# Mutants of a minibinder against a Paenibacillus papain-like cysteine peptidase

The binder covers a surface of this Paenibacillus papain-like cysteine peptidase made mostly of loops and helices. It includes a patch of tryptophan, histidine and cysteine side chains, several arginines, and loops bearing threonine, proline and small nonpolar residues.

Target sequence: MCTDGQSNDVDIQEYDAVFSLGSNCQTAYQLRRLSLRREAGPLDWFVSKNIDQLIRLIDARFAEFMDLGNLEKISAFRTCYCVRDTRYGILSYHDFPITAKEADWALAYPEFKSKLIRRTERMLQAWEAGERLLFVRVNGGQDDGDRLYYSLKKQVKHSFDLIVIDTLADENAPVTRWVEPSGCIRYSIPKGNDWRGSDKAWNKLLESIRLRHCLSD

Starting design, a 68-residue minibinder: MSEEERVEATKKFYKLLDSLFEEYRKSGREVDFEEVYKKYEESGLPKFLGLSKDEFKDEIDFKLYSQD

Modelled complex:
């Protein structure tokens, strides 16, 4: 049965792995909701708005990221402290539960850091071994996608694509796409109702993306 | 509400989540948000933590994802 003279063939793009590069939790949330990541990455649950600092982190292959000596407890947020990595200007809101003595704010650090190390090593191994990777980032403000692309190109052994997403306050804004000189793919999408973003917009922008060997671990 | 009460409620909150997630893991079922939220409502913790349903969902999502 013909569908209407135009093929329903979406040009499917398969990747060995898909990673969030921030700039907040929206990216990782949406990638999991769309079944494009099975495991957490090292930037999934952080706020990493400053693109220059993210590039420094990538160039350093995550050296010293969230090391205890870099951490500054800022305030309480709901049930956790807000903690900043002062080397990279990156914030955690959900990793350090409030403690009976404020001086013990870092009680959760050994378990937190152990998880972060595993997530980082897993991603860095994919940078070496993955034949085709996808990186996705919600714009931190004034992201220079070409600079981010070239930073990744120095680190990723094989091929990759980069998507940087602008979120617009107009709930009726169309999903639009363009490609920057490096090959960085840009999208503009509606902001959505909360930090998770617009499910409809994310469904559309990633509709052709698949994980190549979607195996249960 | 005193700082001690807030800390105690926070400890109970994470204990509740750990227990619920363990039940799902043992049973092989996927986490059911409405079931988890109902258990939270029944726990008496809402009056100490003051989390809206949306804020509670935020905590569930962050906790689930951070266990990878």
């Amino acid at each position: 049965m013909c569908t209407d003279g135009q093929s329903n063939d979406v040009d499917i793009q398969e990747y060995d792995a898909v990673f969030s590069l921030g700039s907040n939790c929206q990216t990782a949330y949406q990638l999991r909701r769309l079944s494009l990541r099975r495991e957490a990455g090292p930037l999934d649950w952080f706020v990493s708005k400053n693109i220059d600092q993210l590039i420094r982190l990538i160039d350093a292959r995550f050296a010293e990221f969230m090391d205890l000596g870099n951490l500054e407890k800022i305030s309480a947020f709901r049930t956790c402290y807000c903690v900043r990595d002062t080397r990279y200007g990156i914030l955690s809101y959900h990793d350090f539960p409030i403690t009976a003595k404020e001086a013990d704010w870092a009680l959760a650090y050994p378990e937190f850091k152990s998880k972060l190390i595993r997530r980082t090593e897993r991603m860095l191994q994919a940078w070496e071994a993955g034949e085709r990777l996808l990186f996705v980032r919600v714009n931190g403000g004034q992201d220079d996608g070409d600079r981010l692309y070239y930073s990744l190109k120095k680190q990723v052994k094989h091929s990759f694509d980069l998507i940087v997403i602008d979120t617009l306050a107009d709930e009726n804004a169309p999903v639009t796409r363009w490609v920057e000189p490096s090959g960085c793919i840009r999208y503009s999408i509606p902001k959505g109702n909360d930090w998770r973003g617009s499910d409809k917009a994310w469904n559309k922008l990633l509709e052709s993306i698949r994980l190549r060997h979607c195996l249960s671990d | 509400m005193s700082e001690e009460e807030r800390v105690e409620a926070t400890k109970k909150f994470y204990k509740l989540l750990d227990s619920l997630f363990e039940e799902y893991r043992k049973s092989g079922r996927e986490v059911d948000f409405e079931e988890v939220y109902k258990k939270y409502e029944e726990s008496g913790l809402p009056k100490f933590l003051g989390l809206s349903k949306d804020e509670f969902k935020d905590e569930i999502d962050f906790k689930l994802y951070s266990q990878d």

Binder helix 1 lies against target Arg78, Thr79 and the loop from Pro97 to Ala100. Binder helix 4 crosses target Cys25, Trp45, His94 and Trp195 and meets the surrounding arginines.

All structures and effects of substitutions here come from computational prediction, not measurement. Each mutant is made from the best design so far and compared with it.

## 1. R6M+T10Y

In binder helix 1, Arg6 hydrogen-bonds to the backbone of target Arg78, and Thr10 rests against target Thr79. Predicted affinity is about the same, so the starting design stays.

Tyr10 reaches target Ile98 as well as Thr79, but Met6 finds no lasting partner, and binder Glu59 loses its salt bridge to target Arg78. Gains and losses may cancel.

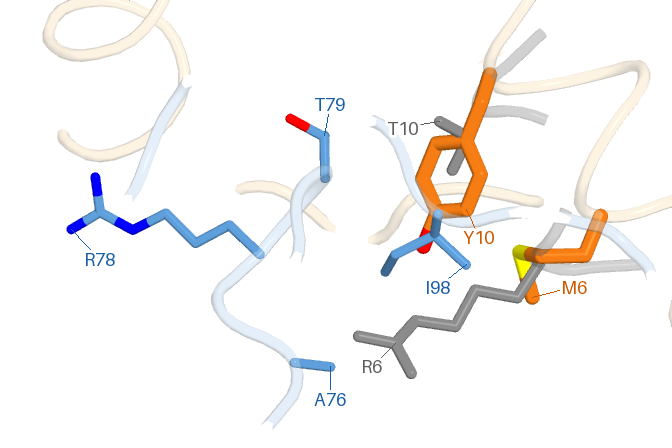
T10Y and R6M near target Arg78, Thr79 and Ile98, with old side chains gray, new ones orange and target residues blue. These views use one predicted model apiece and draw its polar contacts as dashes; the text counts only contacts that most of the models share.

## 2. E59N+D68Y

Binder Glu59, in helix 4, pairs with target Arg78, while the terminal Asp68 touches target Glu39 and bonds to the Ala40 backbone. The substitutions are predicted to impair binding and are dropped.

The mutant cannot be placed reliably, so its contacts are unknown. Removing two negative charges may be costly on this arginine-rich surface.

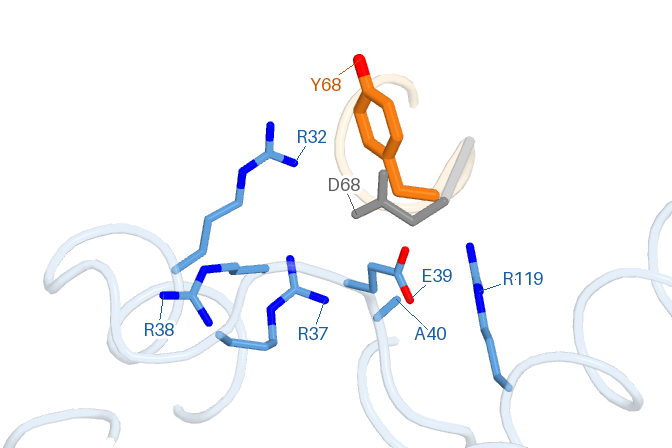
D68Y with target Glu39, Ala40 and Arg119.

## 3. T10V

Binder Thr10 sits against target Thr79. With valine there, predicted affinity is much higher, and T10V is carried forward.

Val10 touches target Thr79 and Ile98, although binder Glu59 loses its salt bridge. Exchanging a hydroxyl for a methyl probably suits this partly nonpolar site without adding bulk.

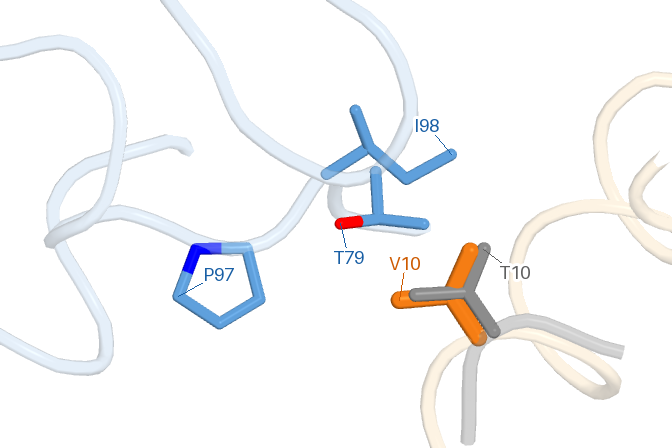
T10V with target Thr79, Pro97 and Ile98.

## 4. V7L+E55T

Binder Val7 lies against target Ile98, Thr99 and Ala100, and binder Glu55 forms a salt bridge with target Arg78. This mutant is expected to be a far weaker binder and is set aside.

No dependable binding arrangement emerges. Leucine may crowd the loop, or the lost charge may matter, but the two effects cannot be separated.

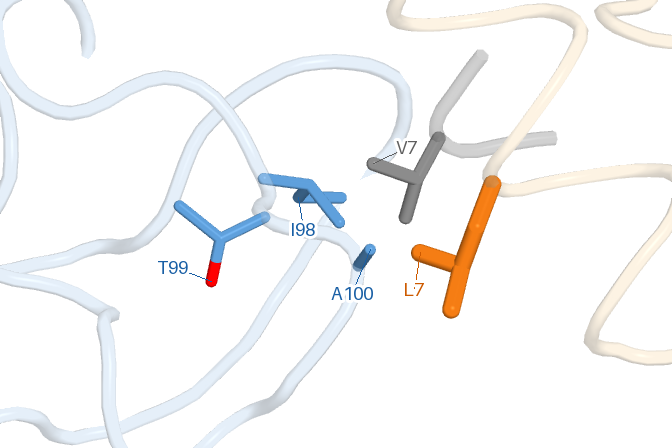
V7L beside target Ile98, Thr99 and Ala100.

## 5. S66K

Near the end of helix 4, binder Ser66 touches target Trp45 and bonds through its backbone to target Arg119. The mutant is comparable by the score and is not kept.

Lys66 retains both contacts, adding a salt bridge to target Asp95 and a hydrogen bond to the target His94 backbone. The cost of desolvating and ordering a lysine may offset them.

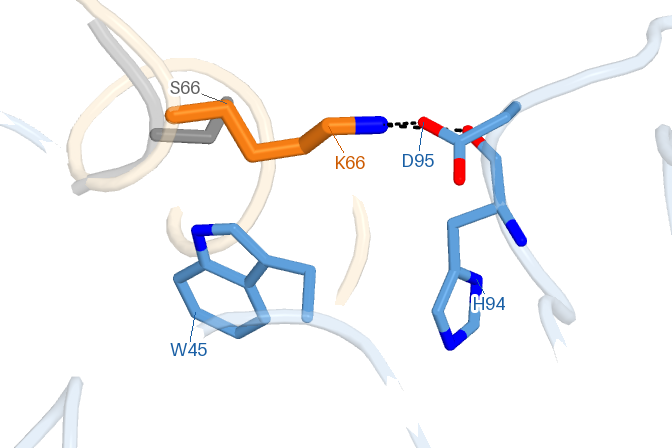
S66K with target Trp45, His94 and Asp95.

## 6. F13S+Y65E

Binder Phe13 touches target Thr79. Binder Tyr65 lies against target Tyr29, Arg32 and Trp45, with a backbone bond to Arg37. The pair is predicted to destabilize the complex greatly and is discarded.

Glu65 forms salt bridges with target Arg32 and Arg37 but leaves Tyr29. Ser13 makes no stable contact, and binder Tyr14 no longer packs against target Thr79. Lost packing around that threonine may outweigh the new charge pairs.

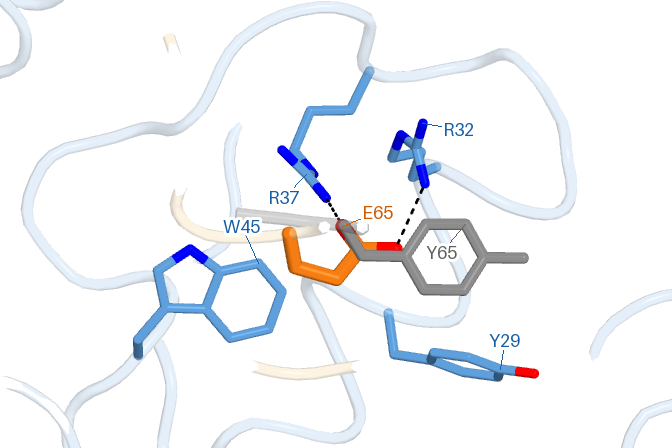
Y65E among target Tyr29, Arg32, Arg37 and Trp45.

## 7. V7A+S66N

Binder Val7 contacts target Ile98 through Ala100, and binder Ser66 contacts target Trp45 and Arg119. Together the substitutions are predicted to improve binding, and both join T10V.

Ala7 still touches target Thr99 and Ala100, though binder positions 6, 7 and 10 all lose target Ile98. Asn66 adds side-chain hydrogen bonds to target Trp45 and Arg119. These could explain the gain, but neither substitution is tested alone.

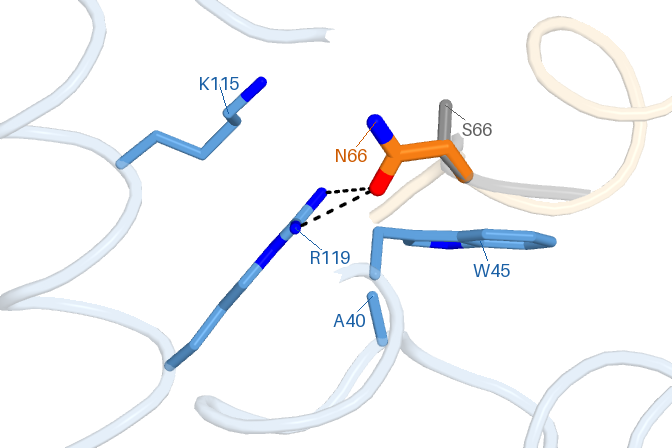
S66N with target Trp45, Lys115 and Arg119.

## 8. Y14Q+D68F

Binder Tyr14 hydrogen-bonds to target Thr79 and lies against it and Pro97. In the best design so far, Asp68 pairs with target Arg118, Arg119 and Arg122. Predicted affinity is much lower, so neither substitution is kept.

Gln14 retains only target Pro97. Phe68 touches target Glu39 and bonds through its backbone to Arg119, but cannot form salt bridges. Binder Gln67 also loses its backbone bond to target Ala40. Either site could account for the decline.

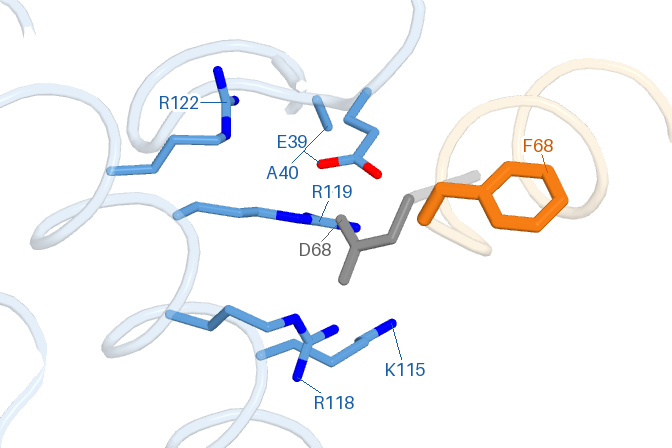
D68F near target Glu39, Arg118, Arg119 and Arg122.

## 9. E3D+D68L

Binder Glu3 only grazes target Ala100, whereas binder Asp68 engages the target's arginine cluster. The mutant is inferior by the score and is dropped.

Asp3 remains marginal, Leu68 makes only a backbone bond to target Arg118, and binder Gln67 again loses its backbone bond. Since position 3 changes little, losing the acidic side chain at 68 is the likelier cause.

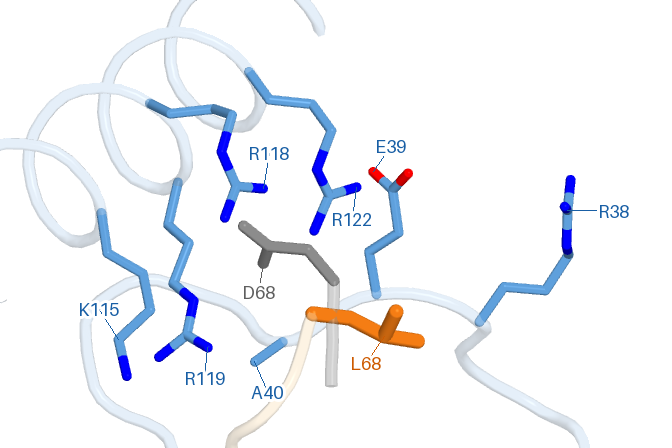
D68L near target Lys115, Arg118, Arg119 and Arg122.

## 10. D61E+Y65A

Binder Asp61 pairs with target Arg196, and binder Tyr65 covers target Tyr29, Arg32 and Trp45. The mutant is expected to be a weaker binder and is not adopted.

Glu61 loses the salt bridge despite keeping its charge, and Ala65 touches only target Arg32 and Trp45. Binder Asn66 gains bonds to target Asp95 and Lys115, while binder Asp68 loses target Arg118. The longer acid may fit poorly, though alanine could also contribute.

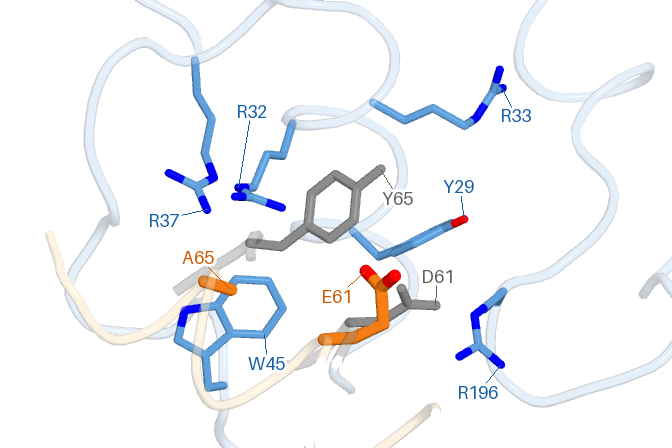
Y65A and D61E with target Tyr29, Arg32, Trp45 and Arg196.

## 11. F62I

Binder Phe62 nestles among target Cys25, Trp45, His94 and Trp195. Predicted affinity is essentially unchanged, so phenylalanine stays.

Ile62 touches only target Trp45 and His94. The patch appears to accept a smaller hydrophobic side chain without an aromatic ring.

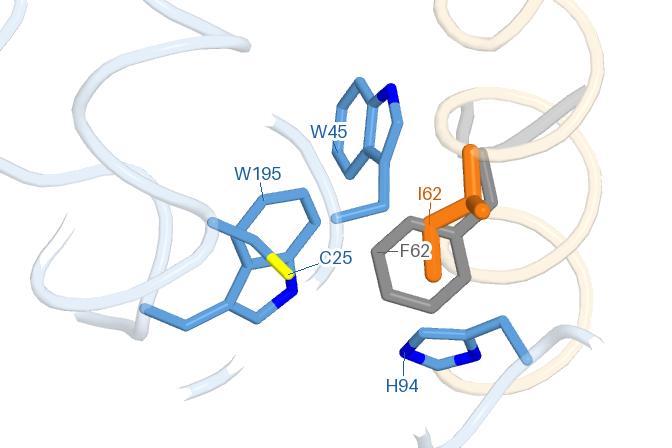
F62I among target Cys25, Trp45, His94 and Trp195.

## 12. F62I+Y65G

Binder Phe62 occupies that same patch, and Tyr65, one helical turn along, shares target Trp45 with it. The pair is predicted to stabilize the complex, and both substitutions are carried forward.

Ile62 now reaches target Cys25 and Trp195 too, and the Gly65 backbone bonds to target Arg37 and Trp45. Binder Asn66 gains target Asp95 and Lys115, though binder Asp68 loses target Arg122. Because F62I alone is neutral, the gain appears to depend on glycine, which may let the helix settle closer.

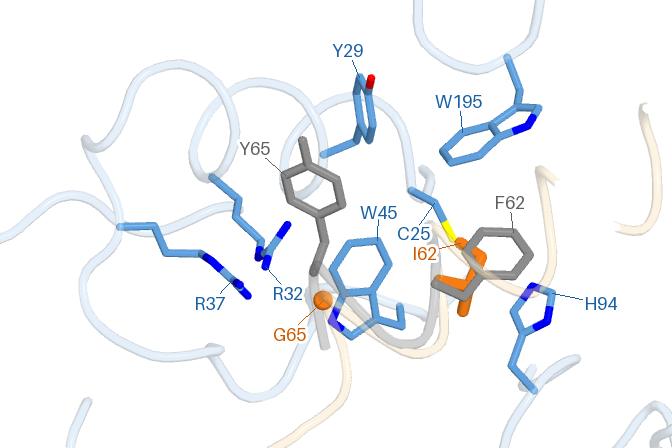
Y65G and F62I with target Cys25, Arg37, Trp45, His94 and Trp195.

## 13. I62F+G65W

Binder Ile62 fills the target's aromatic patch, while Gly65 makes backbone bonds to target Arg37 and Trp45. This mutant is far inferior by the score and is discarded.

Phe62 keeps the same partners. Trp65 lies against target Tyr29, Arg32 and Trp45 but loses the backbone bond to Trp45, and binder Asn66 loses target Asp95 and Lys115. Phenylalanine is tolerated in earlier designs, so tryptophan's bulk is the likelier problem.

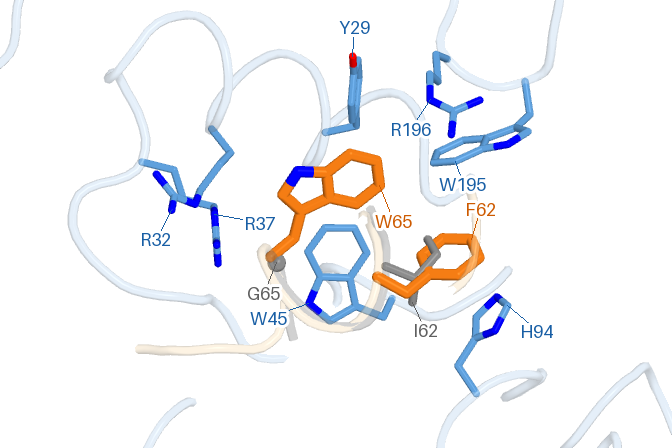
G65W and I62F with target Tyr29, Arg32, Trp45 and Trp195.

## 14. A7E+E59K

Binder Ala7 touches target Thr99 and Ala100, and binder Glu59 now hydrogen-bonds to target Thr79. The substitutions are predicted to leave binding about the same and are not kept.

Glu7 adds a bond to the target Ala100 backbone, and Lys59 still bonds to target Thr79, while binder Arg6 and Asn66 lose hydrogen bonds. The tolerated charge reversal suggests that position 59 needs no acid.

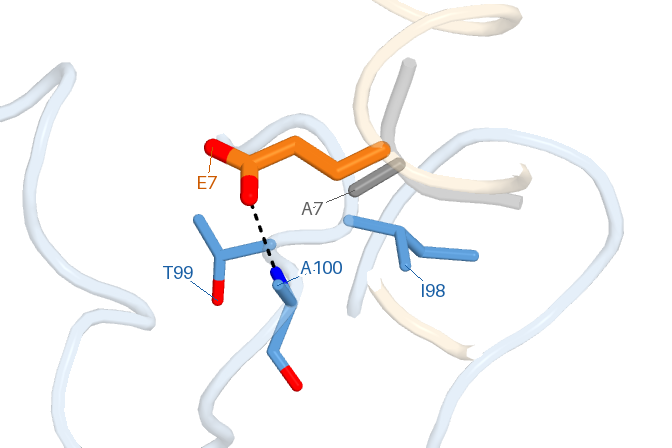
A7E beside target Ile98, Thr99 and Ala100.

## 15. E59I+L64D

In helix 4, binder Glu59 bonds to target Thr79, and Leu64 only brushes target Arg32. The mutant is expected to be a stronger binder and becomes the best design so far.

Ile59 makes little contact, while Asp64 forms a salt bridge with target Arg32. That charge pair is a plausible source of the gain, although it is not tested separately.

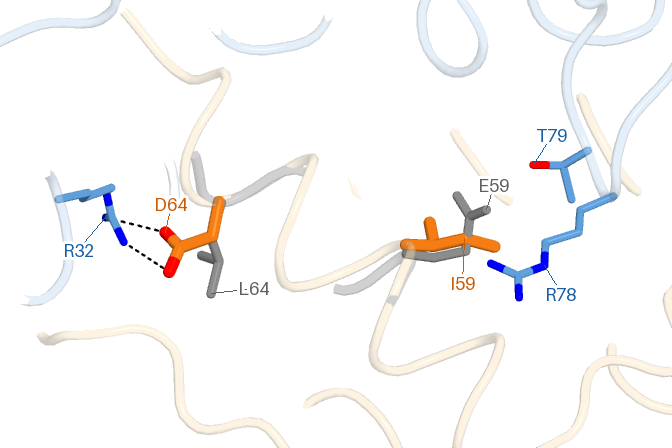
E59I and L64D with target Arg32, Arg78 and Thr79.

## 16. R6E+K57R

Binder Arg6 bonds to the target Arg78 backbone, and binder Lys57 sits near the like charge of target Arg196. Predicted affinity hardly moves, and neither substitution is kept.

Glu6 loses the bond and only skims target Ile98, while Arg57 scarcely meets target Arg196. Both positions seem peripheral.

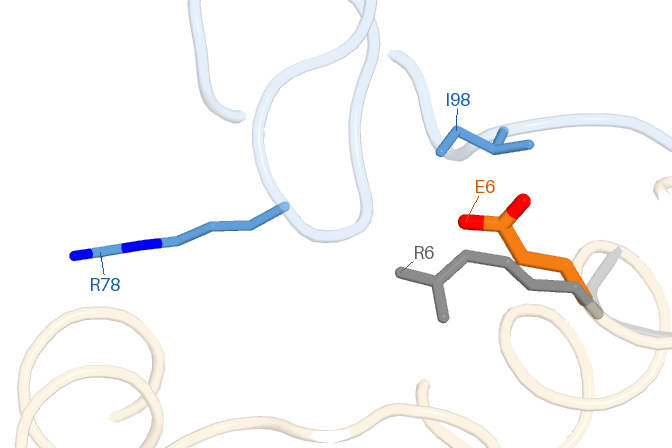
R6E near target Arg78 and Ile98.

## The final design and what the target wants

The best design overall is mutant 15, which carries V7A+T10V+E59I+F62I+L64D+Y65G+S66N. Its predicted affinity is much higher than that of the starting design, and its interface is modelled with confidence.

Final sequence: MSEEERAEAVKKFYKLLDSLFEEYRKSGREVDFEEVYKKYEESGLPKFLGLSKDEFKDIIDIKDGNQD

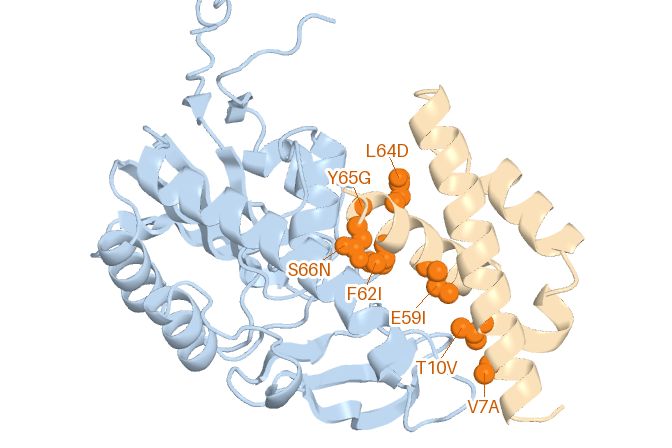
The whole final complex, with the target pale blue, the binder pale orange and side chains that differ from the start as orange spheres.

On binder helix 1, the predictions favor valine at 10 and retaining aromatic Phe13 and Tyr14, which together cover target Thr79 and Pro97. A small residue suffices at 7.

On helix 4, they favor a hydrophobic residue at 62 against target Cys25, Trp45, His94 and Trp195, best as isoleucine paired with glycine at 65. Asparagine at 66 supplies hydrogen bonds. Around this core, binder acids match target arginines: Glu55 and Asp58 with Arg78, Asp58 and Asp61 with Arg196, Asp64 with Arg32, and the terminal Asp68 with Arg118 and Arg119. Binder positions 6, 57 and 59 appear more permissive.

The predictions disfavor mutants that remove the acid at 55 or 68, lengthen it at 61, replace the helix 1 aromatics with polar residues, or put tryptophan at 65. Each of these warnings rests on paired substitutions, so the share of any single position remains an inference.